Researcher: The target is a ribosomal protein eL8/eL30/eS12/Gadd45 domain-containing protein from Gemmatimonadota.

Target sequence: MKKVLSLIGLGYRAGNVSIGVERVRDDLRAGRTYCVVVAEDASTRAHDKAVRLAIARGIPVIRGPSAQVLGAELGKPPVMVVGMRDRGLTDGILSLELEAVRR

Starting nanobody, numbered sequentially: QVQLVETGGGLVQPGGSLKLSCAASGSTFRLYQMGWYRQAPGKQRELVATMNYPGLEYSEDSVKGRFTISRDNAKNTVYLQMNSLKPEDTAVYYCNARPLPRWRTQYWGQGTQVTVSS

The two are predicted to dock like this:
């Protein structure tokens, strides 16, 4: 999970991360989102508004750490959901998820 | 290459139940986002339910509470339990798979007919 967090942080510094439910929803509707990372303790609202939209559009959804941990990586208060706007970073995140599943 | 085979369709009365099965070939089944779609005559294919790895699920509002998606990774099989069936559920039901990380690639089964009629 720390490597996934590093890629999210890199994406954030490059301006390629949507933060929070409303930004993620906007980017999903615009077709700019390649994957969504949802905090393990994300609220019902985050699931109903952002995660369901991503799944309905066939966008991969990855279970991330707690909202507090995700926020801390971004230098922010707890973050329920982020959207990755870069294909290369997304490919990296999904490859790390595949490695984790093999265990 | 993934091959998907649906079974379990049939004719059922309103209020009845059916359980659809989709057997998948392939060594990485647990890494796939699995889903069920349906297509009624004269309509476009529509999403019914999906199950993401690691078990995040979504169901269309019209079937929520009535249909349940599940998977058995040991058998490379995804299921759709359909309860309280209505005539508007009549359709050909298709199994769908999206492998990680190539999630935009889709594989489809041949479909199984579900008919809900008196």

Modeller: All structures and binding outcomes here are computed predictions, not laboratory measurements.

Researcher: The first step is W103T, in the binder's CDR3. Is the variant predicted to outperform the starting design, our baseline?

Modeller: The baseline has no reliable pose, so W103 has no known partners. The variant is predicted to underperform. It also lacks a reliable pose, so contacts cannot explain the cost of shrinking this side chain.

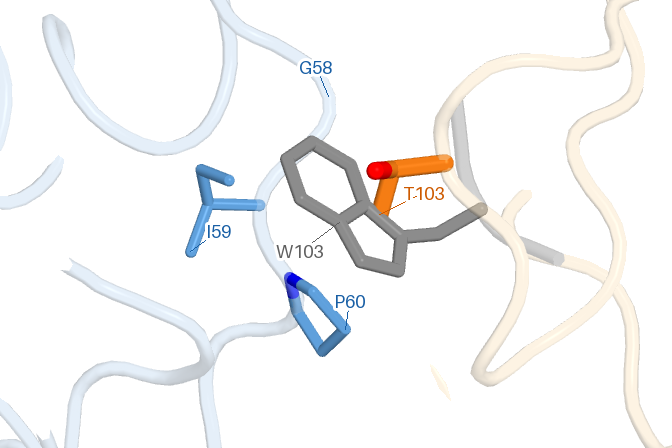
W103T near target G58, I59 and P60, with the old binder overlaid on the new pose, the old side chain gray, the new one orange and target residues blue. Dashes in these pictures mark polar contacts in a single prediction; a bond that most other predictions lack is treated as absent in the text.

Researcher: Does Y58L, in CDR2, improve the modelled fit?

Modeller: With no contacts established for the tyrosine either, predicted binding worsens. Leucine removes a ring and a hydroxyl, but the placement stays too uncertain to say which matters.

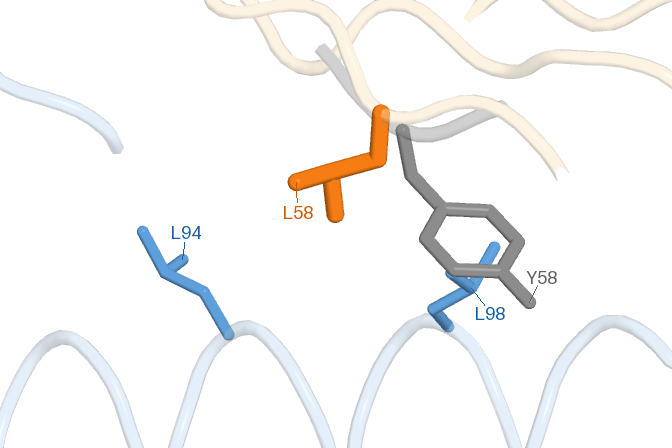
Y58L near target L94 and L98, with the old binder overlaid on the new pose.

Researcher: Imagine R30L/W103L, changing unplaced residues in CDR1 and CDR3. How would predicted affinity compare?

Modeller: It is lower than the baseline's. Trading a charge and a large ring for leucines yields no dependable pose, and the two effects cannot be separated.

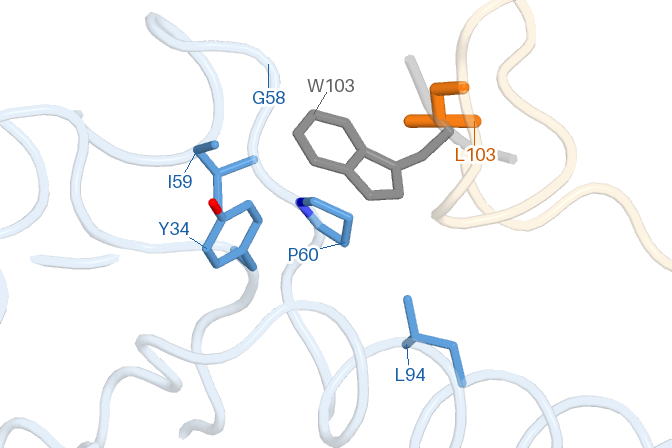
W103L with target Y34, G58, I59, P60 and L94.

Researcher: Y58F/W103F keeps both of those unplaced side chains aromatic. Is it expected to beat the baseline?

Modeller: No, it is expected to underperform. Both lose their hydrogen-bonding groups, but the binder's position remains unresolved, so I cannot point to a broken bond.

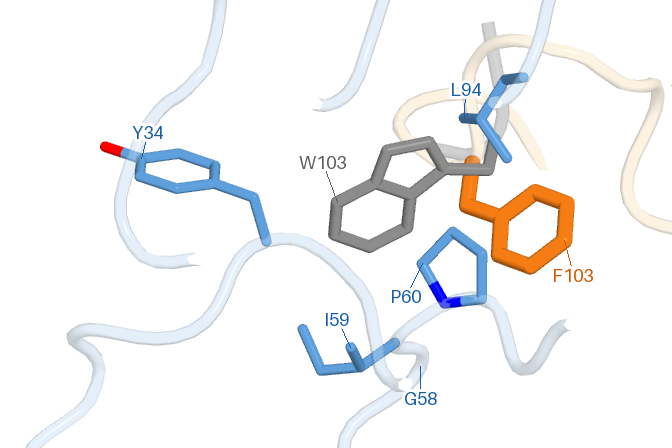
W103F with target Y34, G58, I59, P60 and L94.

Researcher: Does R98P/L100Y, at two CDR3 residues without known partners, improve the interface?

Modeller: No, predicted binding worsens. Proline restricts the backbone and tyrosine adds bulk, though with no settled pose either could be responsible.

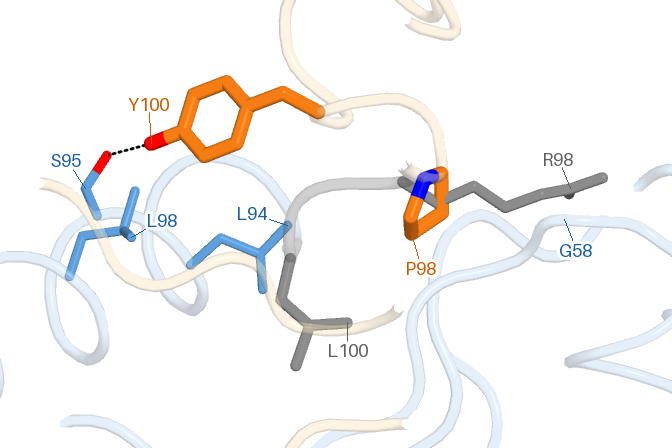
R98P/L100Y near target G58, L94, S95 and L98, with the old binder overlaid on the new pose.

Researcher: How would Y58Q/P101M compare, again without known contacts for the old residues?

Modeller: Its predicted affinity is lower. Flexible side chains replace rings in CDR2 and CDR3, yet no convincing pose emerges to explain the result.

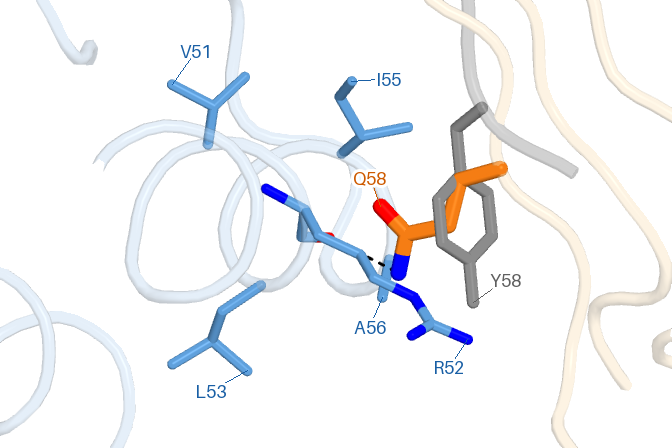
Y58Q with target V51, R52, L53, I55 and A56.

Researcher: Y53H/W103Y puts smaller rings at unplaced positions in CDR2 and CDR3. Does it outperform the baseline?

Modeller: No, it underperforms in the prediction. The docking is still uncertain, and neither edit can be judged alone.

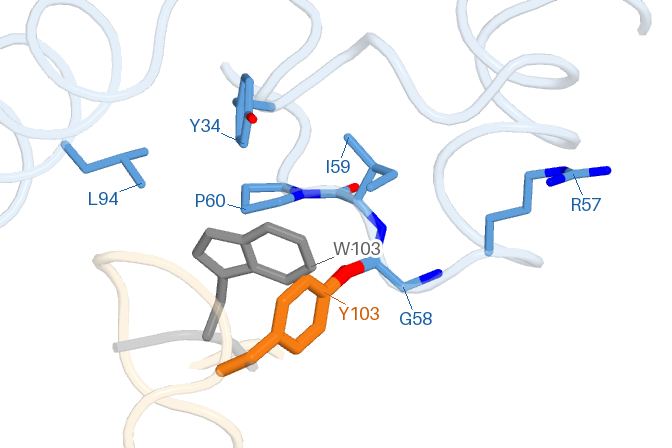
W103Y with target Y34, R57, G58, I59, P60 and L94.

Researcher: Does L56F/P101R, also at unplaced CDR2 and CDR3 positions, improve the fit?

Modeller: Yes, predicted binding improves, and a credible pose appears. The binder's F56 rests against target V38, H47, V61 and R63, while its R101 hydrogen-bonds to target S95. A ring on a partly hydrophobic patch and a long polar side chain reaching a helix could both anchor the binder, so neither gets sole credit. This becomes the baseline.

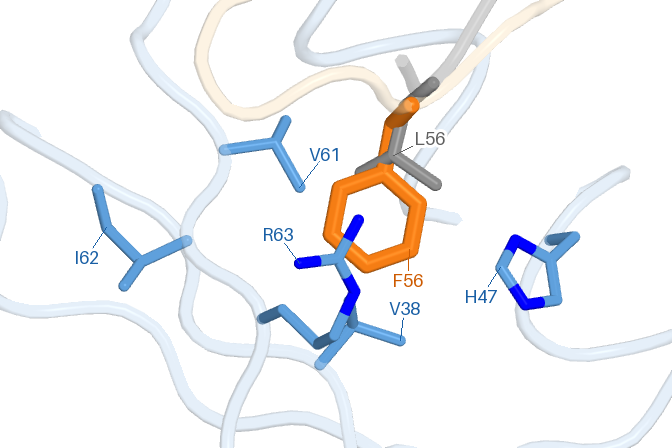
L56F with target V38, H47, V61, I62 and R63.

Researcher: The binder's W103 now lies against the target's G58, I59 and P60 loop. How would W103N compare?

Modeller: Predicted affinity is lower. Asparagine holds no consistent contact, although the binder's R102 picks up target I59. A small polar side chain probably cannot cover this nonpolar loop as tryptophan does.

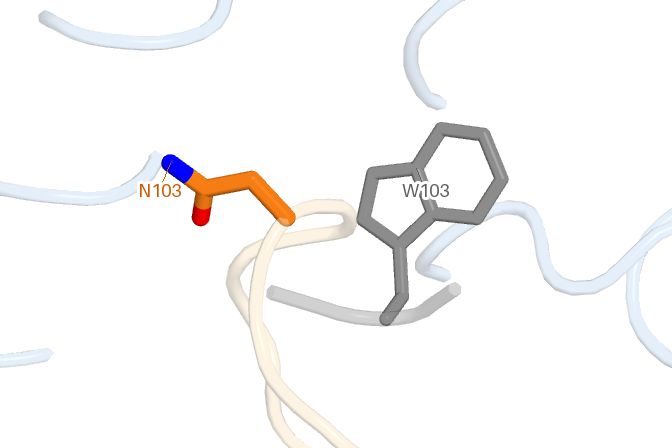
W103N with the old binder overlaid on the new pose and no target residue close enough to draw.

Researcher: Next is Y53H/F56D. The binder's Y53 touches target L98 and V101, and F56 covers the patch we just discussed. Does the variant outperform the baseline?

Modeller: Yes, it is predicted to, and both edits carry forward. The pose shifts. H53 only grazes target V101, while D56 touches target V51 and forms a salt bridge with target R63. The binder's Q33 now packs against target I55 and hydrogen-bonds to its backbone, and framework L47 meets target A56.

The binder gives up a hydrogen bond from N52 to the target's V61 backbone and a salt bridge from E60 to target R52. However, its R30 no longer sits close to the like-charged target R102. The benefit may come from this overall reseating rather than any one contact.

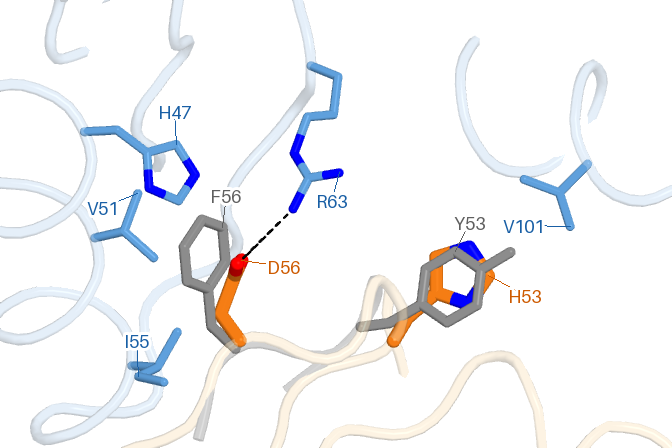
Y53H/F56D with target H47, V51, I55, R63 and V101, the old binder overlaid on the new pose.

Researcher: Does D56W/R98H improve the interface? The binder's D56 contacts target V51 and R63, and its R98 touches target G58.

Modeller: No, predicted binding worsens greatly. W56 lies against target V38, H47, I62 and R63 and hydrogen-bonds to H47, but H98 finds no stable partner.

The binder moves, gaining contacts with target E97, I55 and V61, while Q33 loses its hold on target I55 and L31 leaves target V101. Those losses and the missing G58 contact may outweigh the tryptophan's packing, though I cannot divide the blame between the edits.

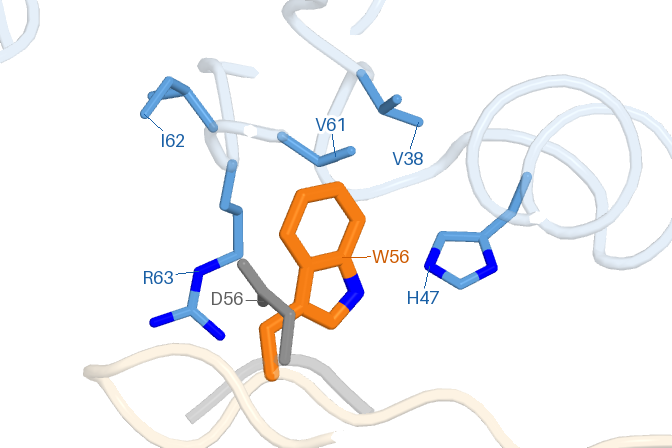
D56W with target V38, H47, V61, I62 and R63.

Researcher: Imagine Q33L/W103P. The binder's Q33 has that hold on target I55, and W103 spans target Y34, I59, P60 and L94. How does it compare?

Modeller: Predicted affinity is lower. L33 cannot make the side-chain hydrogen bond and hardly reaches I55. P103 touches target G58, I59 and P60, but misses Y34 and L94. The pose shifts too, exchanging several other contacts. Losing a polar anchor and a broad ring together plausibly loosens the fit.

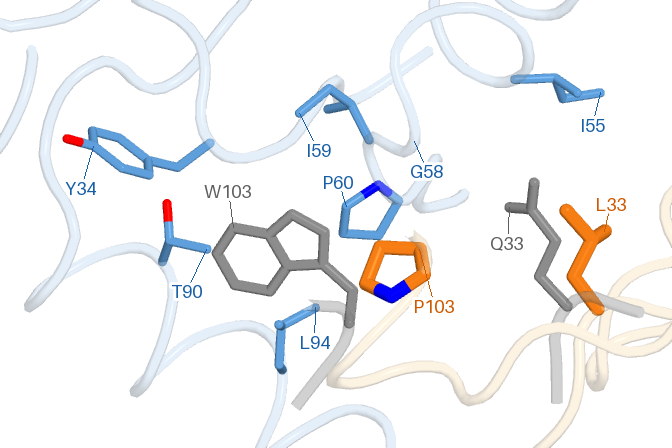
Q33L/W103P with target Y34, I55, G58, I59, P60, T90 and L94.

Researcher: In L31D/R104L, the binder's L31 starts against target L98 and V101, and its R104 near the like-charged target R87. Does this variant beat the baseline?

Modeller: No, it is predicted to fall far behind, and the reliable pose disappears. Placing aspartate against a hydrophobic helix face is a likely cause, although R104L may contribute. Any relief of charge repulsion is not enough to rescue the pair.

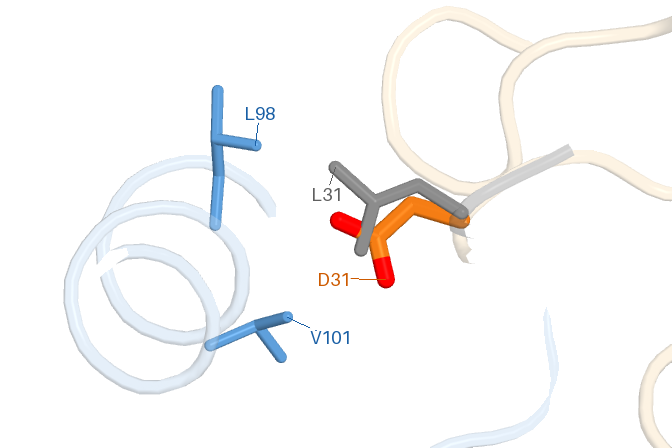
L31D with target L98 and V101, the variant overlaid on the earlier design's pose.

Researcher: The binder's P54, in CDR2, touches target R63. Does P54L improve the fit?

Modeller: Yes, predicted binding improves greatly, making this the baseline. L54 settles against V61 and I62 on a target strand. Leucine probably buries more of that hydrophobic surface, and removing proline may let the loop adjust. The gain comes even though the binder's D56 loses its salt bridge with target R63, so that bridge appears dispensable.

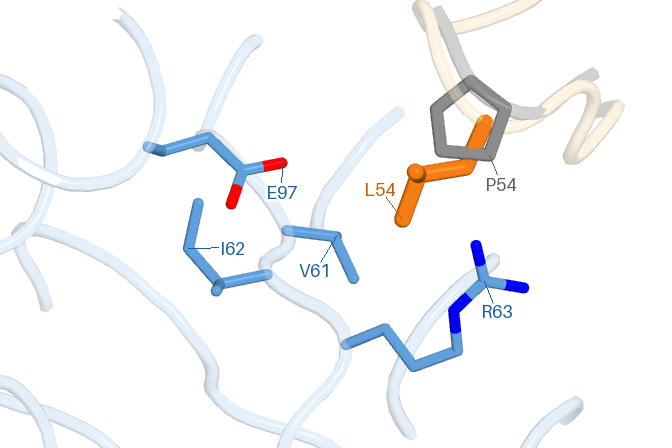
P54L with target V61, I62, R63 and E97.

Researcher: The binder's E57 only brushes target R52 and I55. How would E57D compare?

Modeller: Predicted affinity is roughly unchanged, so the baseline stays. Aspartate keeps the charge and the same faint contacts. Side-chain length seems to matter little at this marginal position.

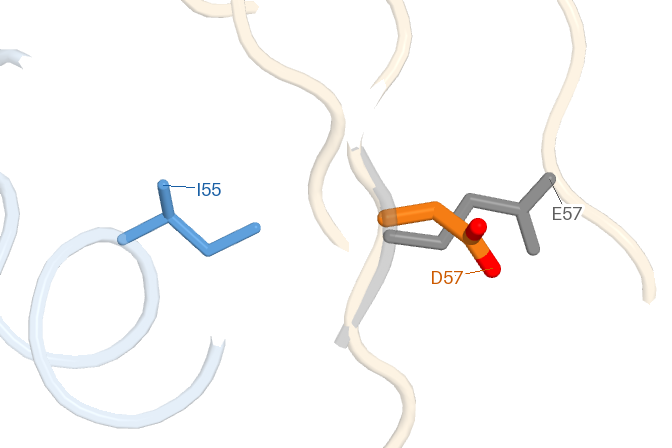
E57D with target I55.

Researcher: Take D56F/W103T. The binder's D56 now hydrogen-bonds to target H47 and touches V51, while W103 rests on target Y34 and P60. Is the variant predicted to outperform the baseline?

Modeller: No, it is on par, and the baseline stays. F56 packs against target H47, V51, I55 and V61, whereas T103 scarcely reaches target R87. The binder's R101 gains a salt bridge with target D91 and its R102 meets target I59 and P60, but its Q33 and Y58 lose packing against target I55. Gains and losses may cancel, so neither edit is shown to be neutral alone.

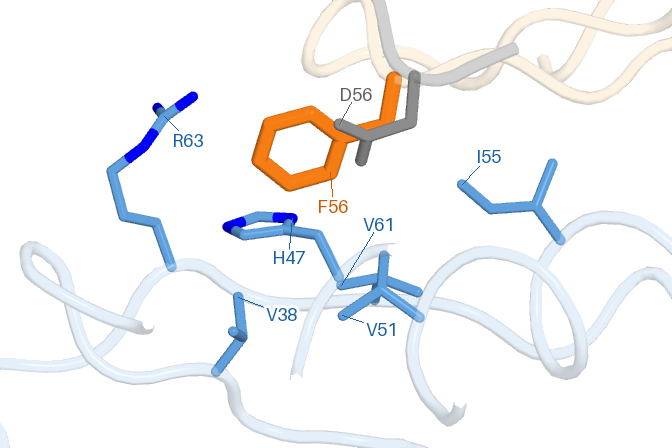
D56F with target V38, H47, V51, I55, V61 and R63.

Researcher: Which design is best overall?

Modeller: The one carrying Y53H/P54L/L56D/P101R. It has a confident modelled interface and is predicted to bind far better than the start.

Final sequence: QVQLVETGGGLVQPGGSLKLSCAASGSTFRLYQMGWYRQAPGKQRELVATMNHLGDEYSEDSVKGRFTISRDNAKNTVYLQMNSLKPEDTAVYYCNARPLRRWRTQYWGQGTQVTVSS

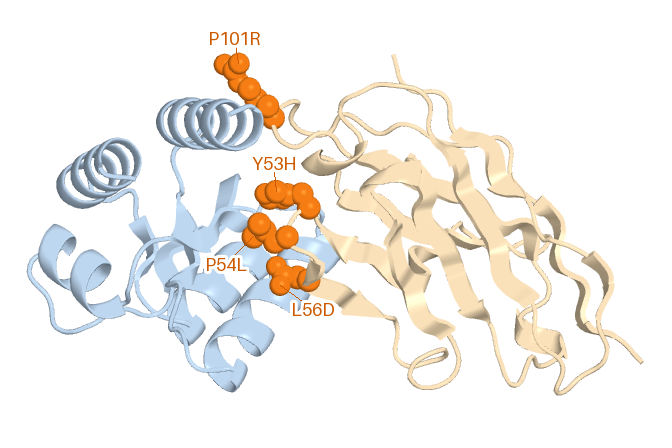
The whole final complex, with the target pale blue, the binder pale orange and side chains that differ from the start as orange spheres.

Researcher: What does this target want from a binder?

Modeller: The predictions favor hydrophobic coverage with a few well-placed polar anchors. The clearest case is leucine at binder position 54, against target V61 and I62. The binder's Q33, T50, N52 and Y58 gather around target I55, with glutamine supplying a hydrogen bond to the backbone.

Along the target's C-terminal helix, the modelled interface uses binder L31 against L98 and V101, and binder L100 against L94 and E97. Binder H53 and R101 add hydrogen bonds to target E97 and S95, though neither edit is tested alone.

Binder position 56 accommodates aspartate or phenylalanine, depending on the accompanying edits. At 103, the predictions generally favor tryptophan over target Y34 and P60, since both single replacements with small polar residues fare worse.

They argue against shrinking 103 on its own and, less certainly because those edits come in pairs, against a charge at 31, losing glutamine at 33, or combining tryptophan at 56 with histidine at 98.